# Side-chain requirements of a nanobody against a Bacillota ABC transporter domain

The starting design is a 112-residue nanobody (VHH) that sits against a patch of helices and loops on an ABC transporter domain-containing protein from Bacillota. All structures and outcomes described here are computed predictions, and none has been tested in the laboratory.

Target sequence: MSLIRLNNISKKYGKQVVLSNFNLEVEKGEFIGIKGESGKGKSTLLNIIGLLEDCEGNIFFEEKCISSNDTKKVQKLLRNRIGYLFQNFALIDDLSVYDNLKIVLKKSSKKEKMILIQQALEKVGLKDVINKKIYQLSGGEQQRVSVARLILQESDIILADEPTGSLDRKNALIIIKLLEKFHSEGKTIIMVSHDENLFKNCSRIINL

Starting nanobody: EVQLVESGGGLVQAGGSLRLSCVASGITIKFKFLAWYRQPPGNERDWVATIVGIWTFYADSVKGRFTVSRDNAKNTLYLQMNSLEPEDTATYYCWDKGSNIWGQGTLVTVSS

Structure prediction before any mutation:
Amino acid sequence: MSLIRLNNISKKYGKQVVLSNFNLEVEKGEFIGIKGESGKGKSTLLNIIGLLEDCEGNIFFEEKCISSNDTKKVQKLLRNRIGYLFQNFALIDDLSVYDNLKIVLKKSSKKEKMILIQQALEKVGLKDVINKKIYQLSGGEQQRVSVARLILQESDIILADEPTGSLDRKNALIIIKLLEKFHSEGKTIIMVSHDENLFKNCSRIINL
Amino acid sequence: EVQLVESGGGLVQAGGSLRLSCVASGITIKFKFLAWYRQPPGNERDWVATIVGIWTFYADSVKGRFTVSRDNAKNTLYLQMNSLEPEDTATYYCWDKGSNIWGQGTLVTVSS
């Protein structure tokens, strides 16, 4: 029984065909790399898998057909199952690290949130940043804040879109090691990258 | 329906150890955000420890003495409590964030 199944997926932007009758089955615990020319549908495929983009064809999660237009079911699935790691970090620049992370802890008290977030930041090698605004952080620090947010989520599926694409080699290695930890605990990772070194960690590579 | 059932509480002397269990049904606890809280007599419920995936988090008062863990095959959350102090006396609850379901609690009494 597959975790995710894409059945005859097709996507166009205007007259440009991005995907044509694309099929994919994803098993629990895989680390899948999506490879291909820059700007040619890698992120589109990842977004379709993550139910952020519409498409023709069928998407199944645990054999249940899911539509991206079913906002209630999609939101529940995203909140409970899918975590994202974006090249642009998906952080609000004018808000503090605390404010960016507290949204995944809404049922916790303020005192509890502070301690959880501080300890999550320590796990990604950051200290003394919890009250800093995002714009005060380097790209490497920002991506580690994004991973700290992911640590605090209960997702079993991680979608990573160029997770090291804006990082120097030292910071990229830190992010890779954190992704390996998520995979080693049994989480399913689907990653888009053009960095050939990242694909050596994948259980399967998909060429577009 | 989600259910959480704590066990393992009891009377123990200061300096002793105790392991609490929280057996879950109606959910699979792997990767879940699960937590232990405690309510000392006559006081508010306090956060003790959280586990999310492989990552563990602790309140300052218990860090280094308590260890949260899970056994996915038994669908059970654990709290190993060492070097117990009278201030650890409380009813201990497990909580699943996703369902917002609490267990009914297990009483721990630490005598001096």
């Amino acid at each position: 029984m597959s975790l995710i199944r894409l059945n005859n997926i097709s996507k166009k932007y205007g007259k440009q065909v991005v995907l044509s009758n694309f099929n994919l089955e994803v098993e629990k615990g895989e680390f899948i790399g999506i490879k291909g020319e820059s700007g040619k549908g890698k992120s589109t495929l990842l977004n379709i898998i993550g139910l952020l983009e519409d498409c023709e064809g069928n998407i199944f999660f645990e054999e249940k057909c899911i539509s991206s237009n079913d906002t209630k079911k999609v939101q529940k699935l995203l909140r409970n199952r899918i975590g994202y790691l974006f090249q642009n970090f998906a952080l609000i620049d004018d808000l503090s690290v605390y404010d960016n992370l507290k949204i995944v802890l809404k049922k916790s008290s303020k005192k509890e949130k502070m301690i959880l977030i501080q300890q999550a930041l320590e796990k990604v090698g950051l200290k003394d940043v919890i009250n800093k605004k995002i714009y005060q952080l380097s790209g490497g620090e920002q991506q580690r804040v994004s991973v700290a947010r992911l640590i605090l989520q209960e997702s079993d599926i991680i979608l990573a879109d160029e997770p090291t694409g804006s990082l120097d080699r030292k910071n990229a290695l830190i992010i890779i090691k954190l992704l390996e930890k998520f995979h080693s605990e049994g989480k399913t990772i689907i990653m888009v990258s053009h960095d050939e070194n990242l694909f050596k960690n994948c259980s399967r590579i998909i060429n577009l | 329906e989600v259910q959480l059932v704590e066990s393992g509480g009891g009377l123990v002397q200061a300096g002793g150890s105790l392991r609490l269990s929280c057996v879950a049904s109606g959910i699979t606890i792997k990767f879940k955000f699960l937590a232990w809280y405690r309510q000392p007599p006559g006081n508010e419920r306090d956060w003790v420890a959280t586990i999310v995936g492989i990552w563990t988090f602790y309140a300052d008062s218990v860090k280094g003495r308590f260890t949260v863990s899970r056994d996915n095959a038994k669908n059970t959350l654990y709290l190993q409590m060492n070097s117990l102090e009278p201030e650890d006396t409380a009813t201990y609850y497990c909580w699943d964030k996703g369902s917002n379901i609490w267990g009914q609690g297990t009483l721990v009494t630490v005598s001096s």

Residues are numbered sequentially along each chain, without an antibody numbering scheme.

In CDR2, the binder's W55 lies against target K123, I151, K181 and F182, while F57 rests on target L116, Q119, A120, K123 and L152. The backbones of binder I54, T56 and Y58 form hydrogen bonds with target E185, K123 and Q119, respectively. In CDR1, F31 covers target D156 and E185 to K187, and F33 meets target L105 and E154. Framework residues Y37, W47 and T50 line the target helix bearing E112, I115 and L116. In CDR3, W95 and K97 reach the target loop around V104 and K107, and D96 lies near the like charge of target E154.

Each mutant carries edits to the binder and is compared with the parent, the best design up to that point.

## 1. G53K+W55D

With G53K+W55D, the binder is predicted to grip the target worse. It also adopts a different pose. G53, formerly at the edge of target E185, becomes a lysine lying against target Y84, and D55 forms a salt bridge with target R79. A small, charged aspartate probably cannot replace tryptophan against target I151 and F182, although either edit could drive the move. A new salt bridge does not by itself make a better interface.

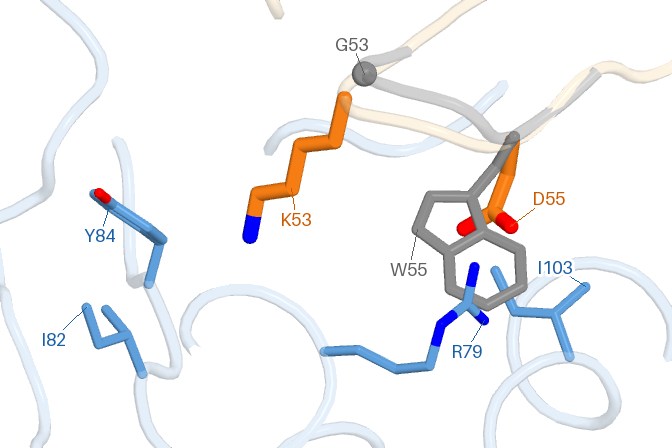
G53K+W55D near target R79, Y84 and I103, with the old binder laid onto the new pose (old side chains gray, new ones orange, target residues blue). In every panel, a dashed line is a polar contact in that particular model; the text counts only contacts that most of the models share.

## 2. V52I+T56L

As for V52I+T56L, the binder ends up with weaker predicted binding. No reliable pose emerges. In the parent, V52 only grazes target I151 to E154, and T56 bonds to target K123 through its backbone. Both edits add hydrophobic bulk that the loop may not accommodate, but their effects cannot be separated. The parent remains the starting design.

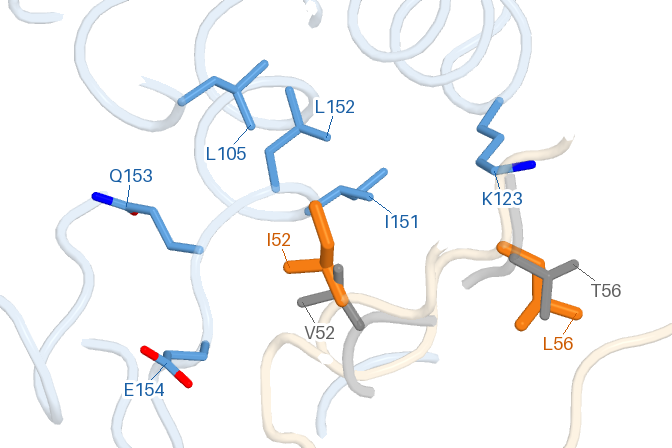
V52I+T56L laid onto the parent's pose, near target K123 and I151 to E154.

## 3. W55Q+F57H

If W55Q+F57H is introduced, the predicted verdict is severe impairment. The mutant cannot be placed with any certainty. Both large CDR2 aromatics give way to smaller, more polar groups, which plausibly suit the greasy surface of target L116, I151, L152 and F182 poorly.

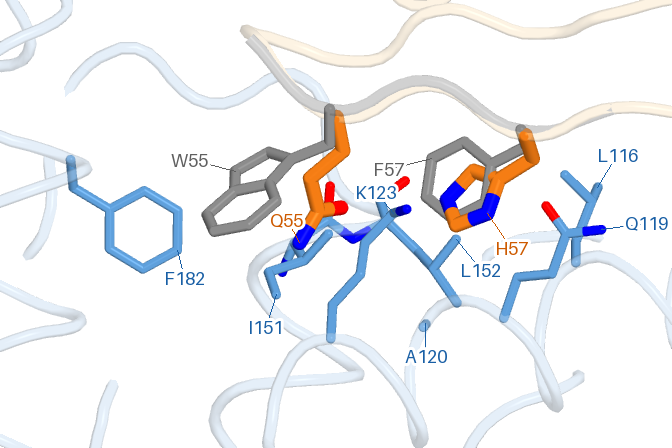
W55Q+F57H laid onto the parent's pose, near target L116, K123, I151, L152 and F182.

## 4. K30R+W55L

For K30R+W55L, the computed call is strongly unfavorable. The binding mode is left unresolved. K30 only brushes target E185, and arginine keeps its charge. The likelier cause is therefore leucine, which is hydrophobic but lacks the broad face that W55 spreads from target I151 to K181. The pairing leaves this unproven.

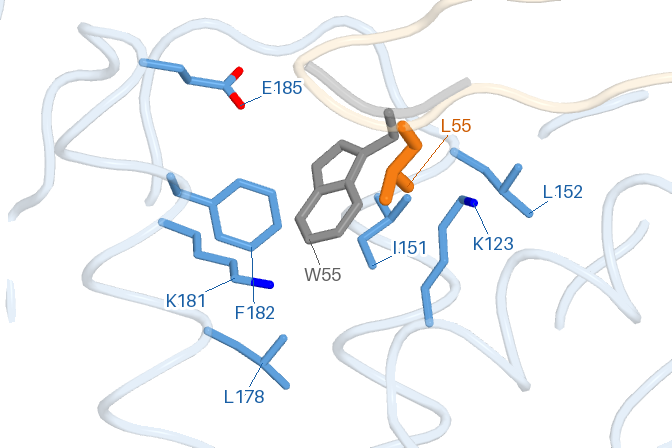
K30R+W55L laid onto the parent's pose, showing position 55 near target K123, I151, K181 and F182.

## 5. I54V+F57Y

I54V+F57Y is flagged by the prediction as probably looser than the parent. The nanobody relocates. Position 54 leaves target E185 for Q75, L78 and R79, with a backbone hydrogen bond to R79. Y57 settles against target I92, L95, N100 and I103 and bonds to the backbone of target N100. The added hydroxyl may fit badly in the original phenylalanine site, though the shortened residue 54 could also contribute.

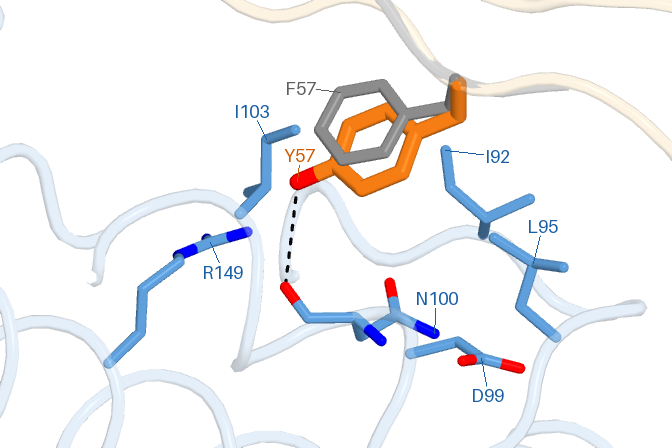
I54V+F57Y, showing position 57 near target I92, L95, N100 and I103, with the old binder laid onto the new pose.

## 6. G53K+N100V

With G53K+N100V, the modelled grip on the target is much worse. No dependable placement is found. In the parent, binder G53 and N100 only skim target E185 and K107, respectively, so lost contacts explain little. Both mutants carrying G53K have fared poorly, which suggests that lysine crowds or distorts CDR2, but neither isolates that edit.

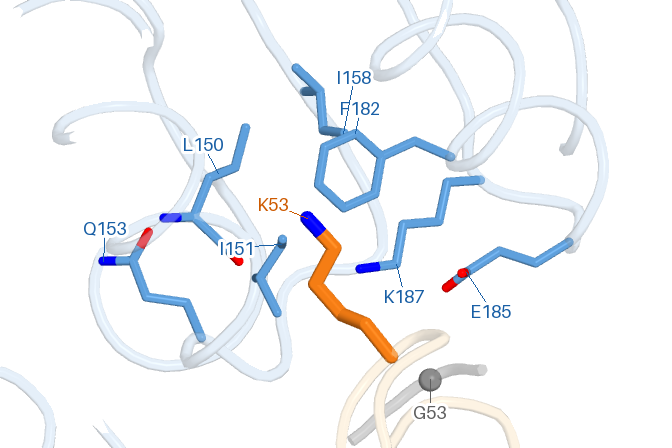
G53K+N100V laid onto the parent's pose, showing position 53 near target I151, F182, E185 and K187.

## 7. W55V

As for W55V, the binder is expected to bind far worse. Its position on the target becomes uncertain. This single edit shows that the tryptophan matters in its own right. Short, branched valine presumably cannot span target I151, F182 and the aliphatic stems of K123 and K181.

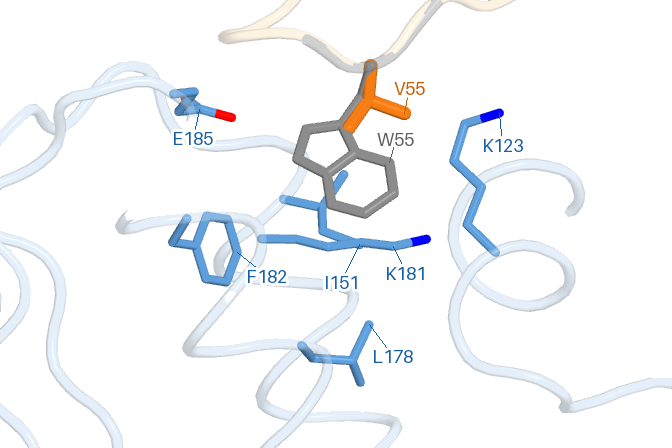
W55V laid onto the parent's pose, near target K123, I151, K181 and F182.

## 8. F31Y

If F31Y is introduced, the prediction is impairment. The mutant has no well-defined pose. F31 lies on target D156, E185, G186 and K187, a polar setting that might seem to welcome a hydroxyl. The extra group may lack room or a suitably placed partner, but the contacts do not settle the cause.

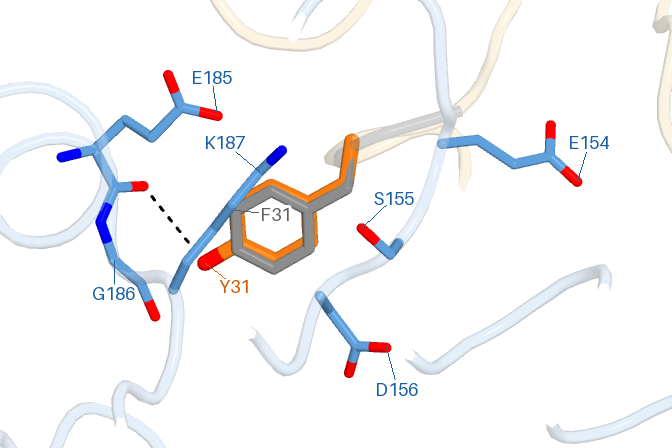
F31Y near target D156, E185, G186 and K187.

## 9. V52I+T56V

The computed call on V52I+T56V is unfavorable. The binder nevertheless stays in place. I52 now presses against target L152, V56 keeps the backbone hydrogen bond to target K123, and binder I54 gains contact with target K181. These added contacts do not explain the decline. V52I, shared with mutant 2, may strain the loop, but both mutants also put a branched hydrophobic residue at 56.

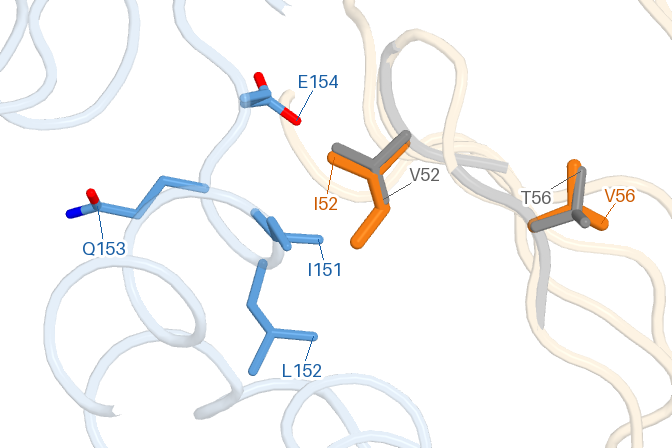
V52I+T56V near target I151, L152, Q153 and E154.

## 10. F57P

F57P is predicted to be much looser than the parent. No credible complex is obtained. Proline removes the aromatic ring that rests on target L116, A120 and L152. It also constrains the backbone between T56 and Y58, and so may disturb their hydrogen bonds to the target.

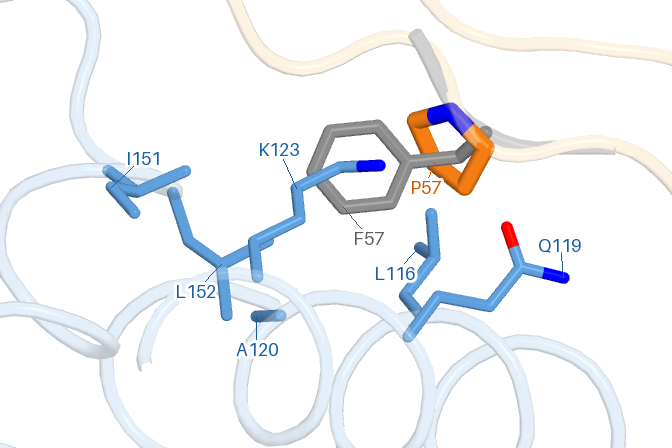
F57P laid onto the parent's pose, near target L116, Q119, A120, K123 and L152.

## 11. F57T

With F57T, the binder is computed to grip the target far worse. Again the pose is undetermined. Threonine is well suited to an extended backbone, so the loss of the ring is a simpler explanation for both this mutant and the last. A short, polar side chain would leave the surface between target L116 and L152 poorly covered.

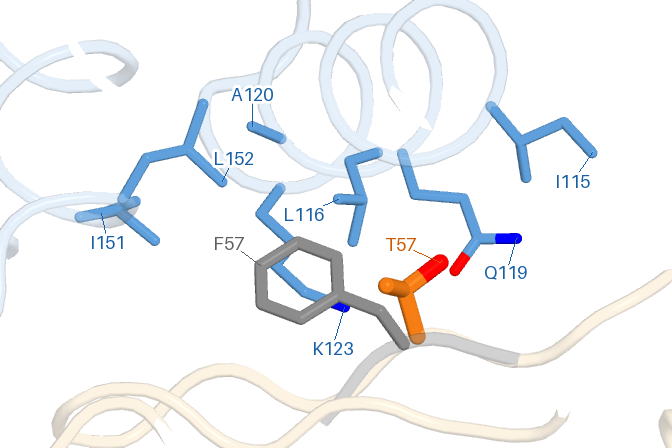
F57T laid onto the parent's pose, near target L116, A120, K123 and L152.

## 12. W55M

As for W55M, predicted binding ends up far weaker. The mutant finds no settled position. Methionine is long, flexible and nonpolar, yet it fares poorly in place of tryptophan, as valine does. The site around target I151 and F182 appears to need a large, flat ring as well as hydrophobicity.

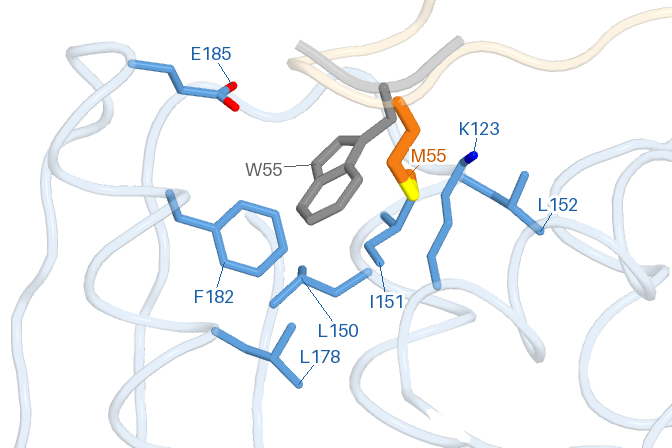
W55M laid onto the parent's pose, near target K123, I151, L178, F182 and E185.

## 13. F33I

If F33I is introduced, the expected result is severe impairment. The docking cannot be trusted. F33 lies against target L105 and E154, and its backbone bonds to E154. Isoleucine retains the backbone groups, so the loss probably reflects the shape and reach of the phenyl ring.

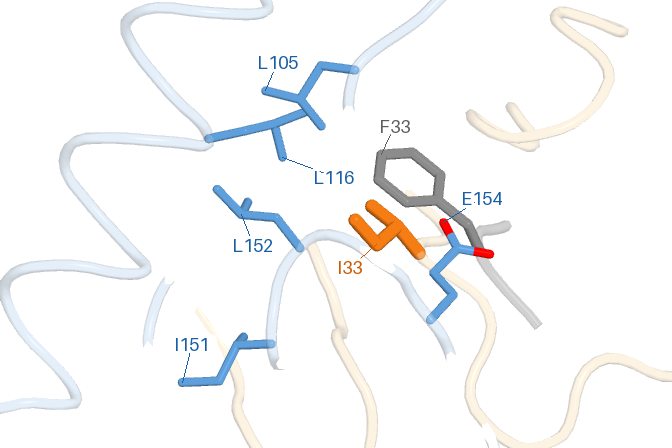
F33I near target L105, L116, L152 and E154.

## 14. I54K

For I54K, the modelled effect on binding is unfavorable. No clear pose results. I54 contacts target E185 through both side chain and backbone, and a lysine might seem a natural partner for that glutamate. Target K181 is also close, however, so repulsion or the cost of fitting a long side chain may outweigh the attraction.

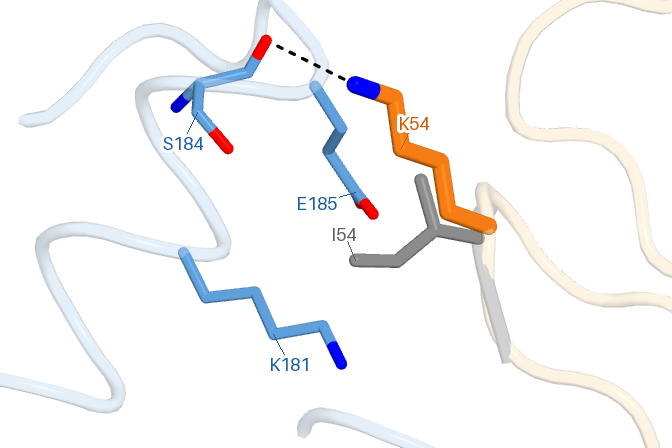
I54K near target K181, S184 and E185.

## 15. F33L+F57L

F33L+F57L is flagged as probably far looser than the parent in the prediction. Its placement is doubtful. The leucines keep the hydrophobic character but remove the rings facing target L105 and L152. The blame cannot be divided, although the result agrees with the single edits at both positions.

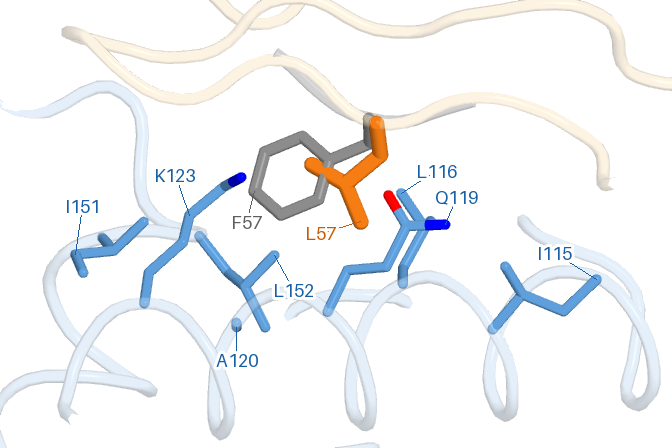
F33L+F57L laid onto the parent's pose, showing position 57 near target L116, A120, K123 and L152.

## 16. T56A

With T56A, the binder is predicted to grip the target better. The backbone hydrogen bond to target K123 persists and no new contact appears, so the contacts do not explain the gain. A small side chain may let the loop seat W55 and F57 more easily, which would be consistent with the poorer mutants carrying leucine or valine here. T56A is carried forward in the new parent.

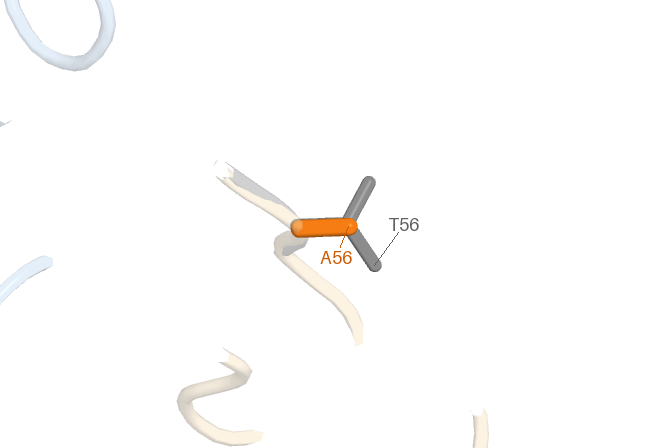
T56A, with no target residue close enough to be drawn.

## 17. I29L+I54G

As for I29L+I54G, added to T56A, the binder ends up with far better predicted binding. Position 29 has no lasting contact with the target before or after. Where I54 lay against target E185, G54 hardly reaches it, and the neighboring W55 gains a hydrogen bond to that glutamate. Binder F31 loses its contact with E185, and binder N100 loses its contact with target K107.

Glycine may provide the room or backbone freedom for W55 to meet E185, which valine and lysine would not offer. I29L could also help by adjusting CDR1, and no mutant separates the two. Both edits are kept.

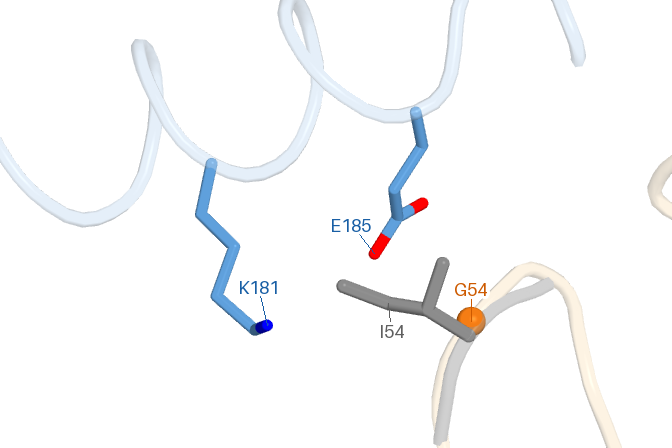
I29L+I54G, showing position 54 near target K181 and E185.

## The final design and what the target favors

The best design is I29L+I54G+T56A. It is predicted to bind far better than the starting nanobody, and its interface is modelled with confidence.

Final nanobody: EVQLVESGGGLVQAGGSLRLSCVASGITLKFKFLAWYRQPPGNERDWVATIVGGWAFYADSVKGRFTVSRDNAKNTLYLQMNSLEPEDTATYYCWDKGSNIWGQGTLVTVSS

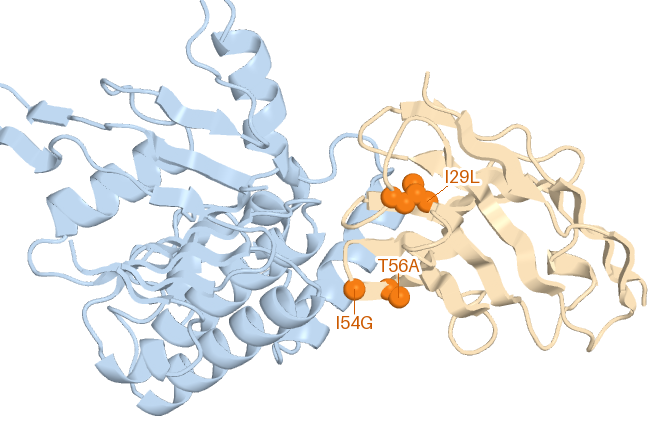
The whole final complex, with the target pale blue, the binder pale orange and the side chains that differ from the start as orange spheres.

The predictions favor an interface carried by aromatic side chains. Binder position 55 needs tryptophan, which covers target K123, I151 and K181 and can bond to E185. Position 57 favors phenylalanine against target L116, A120 and L152. Phenylalanine is also preferred at 33, against target L105 and E154, and at 31, against the target loop residues D156, G186 and K187.

Around these rings, the predictions favor small residues in CDR2: alanine at 56 and glycine at 54, the latter supported only together with leucine at 29. The backbone hydrogen bonds from binder 33, 56 and 58 to target E154, K123 and Q119 persist in the final model. So do the contacts of binder Y37, W47, T50, W95 and K97, although their importance is not probed.

The predictions argue against aliphatic or polar replacements for the aromatics, even one as modest as F31Y, and against lysine at 54. Less certainly, because these edits only appear in pairs, they disfavor lysine at 53, tyrosine at 57 and added hydrophobic bulk at 52 and 56.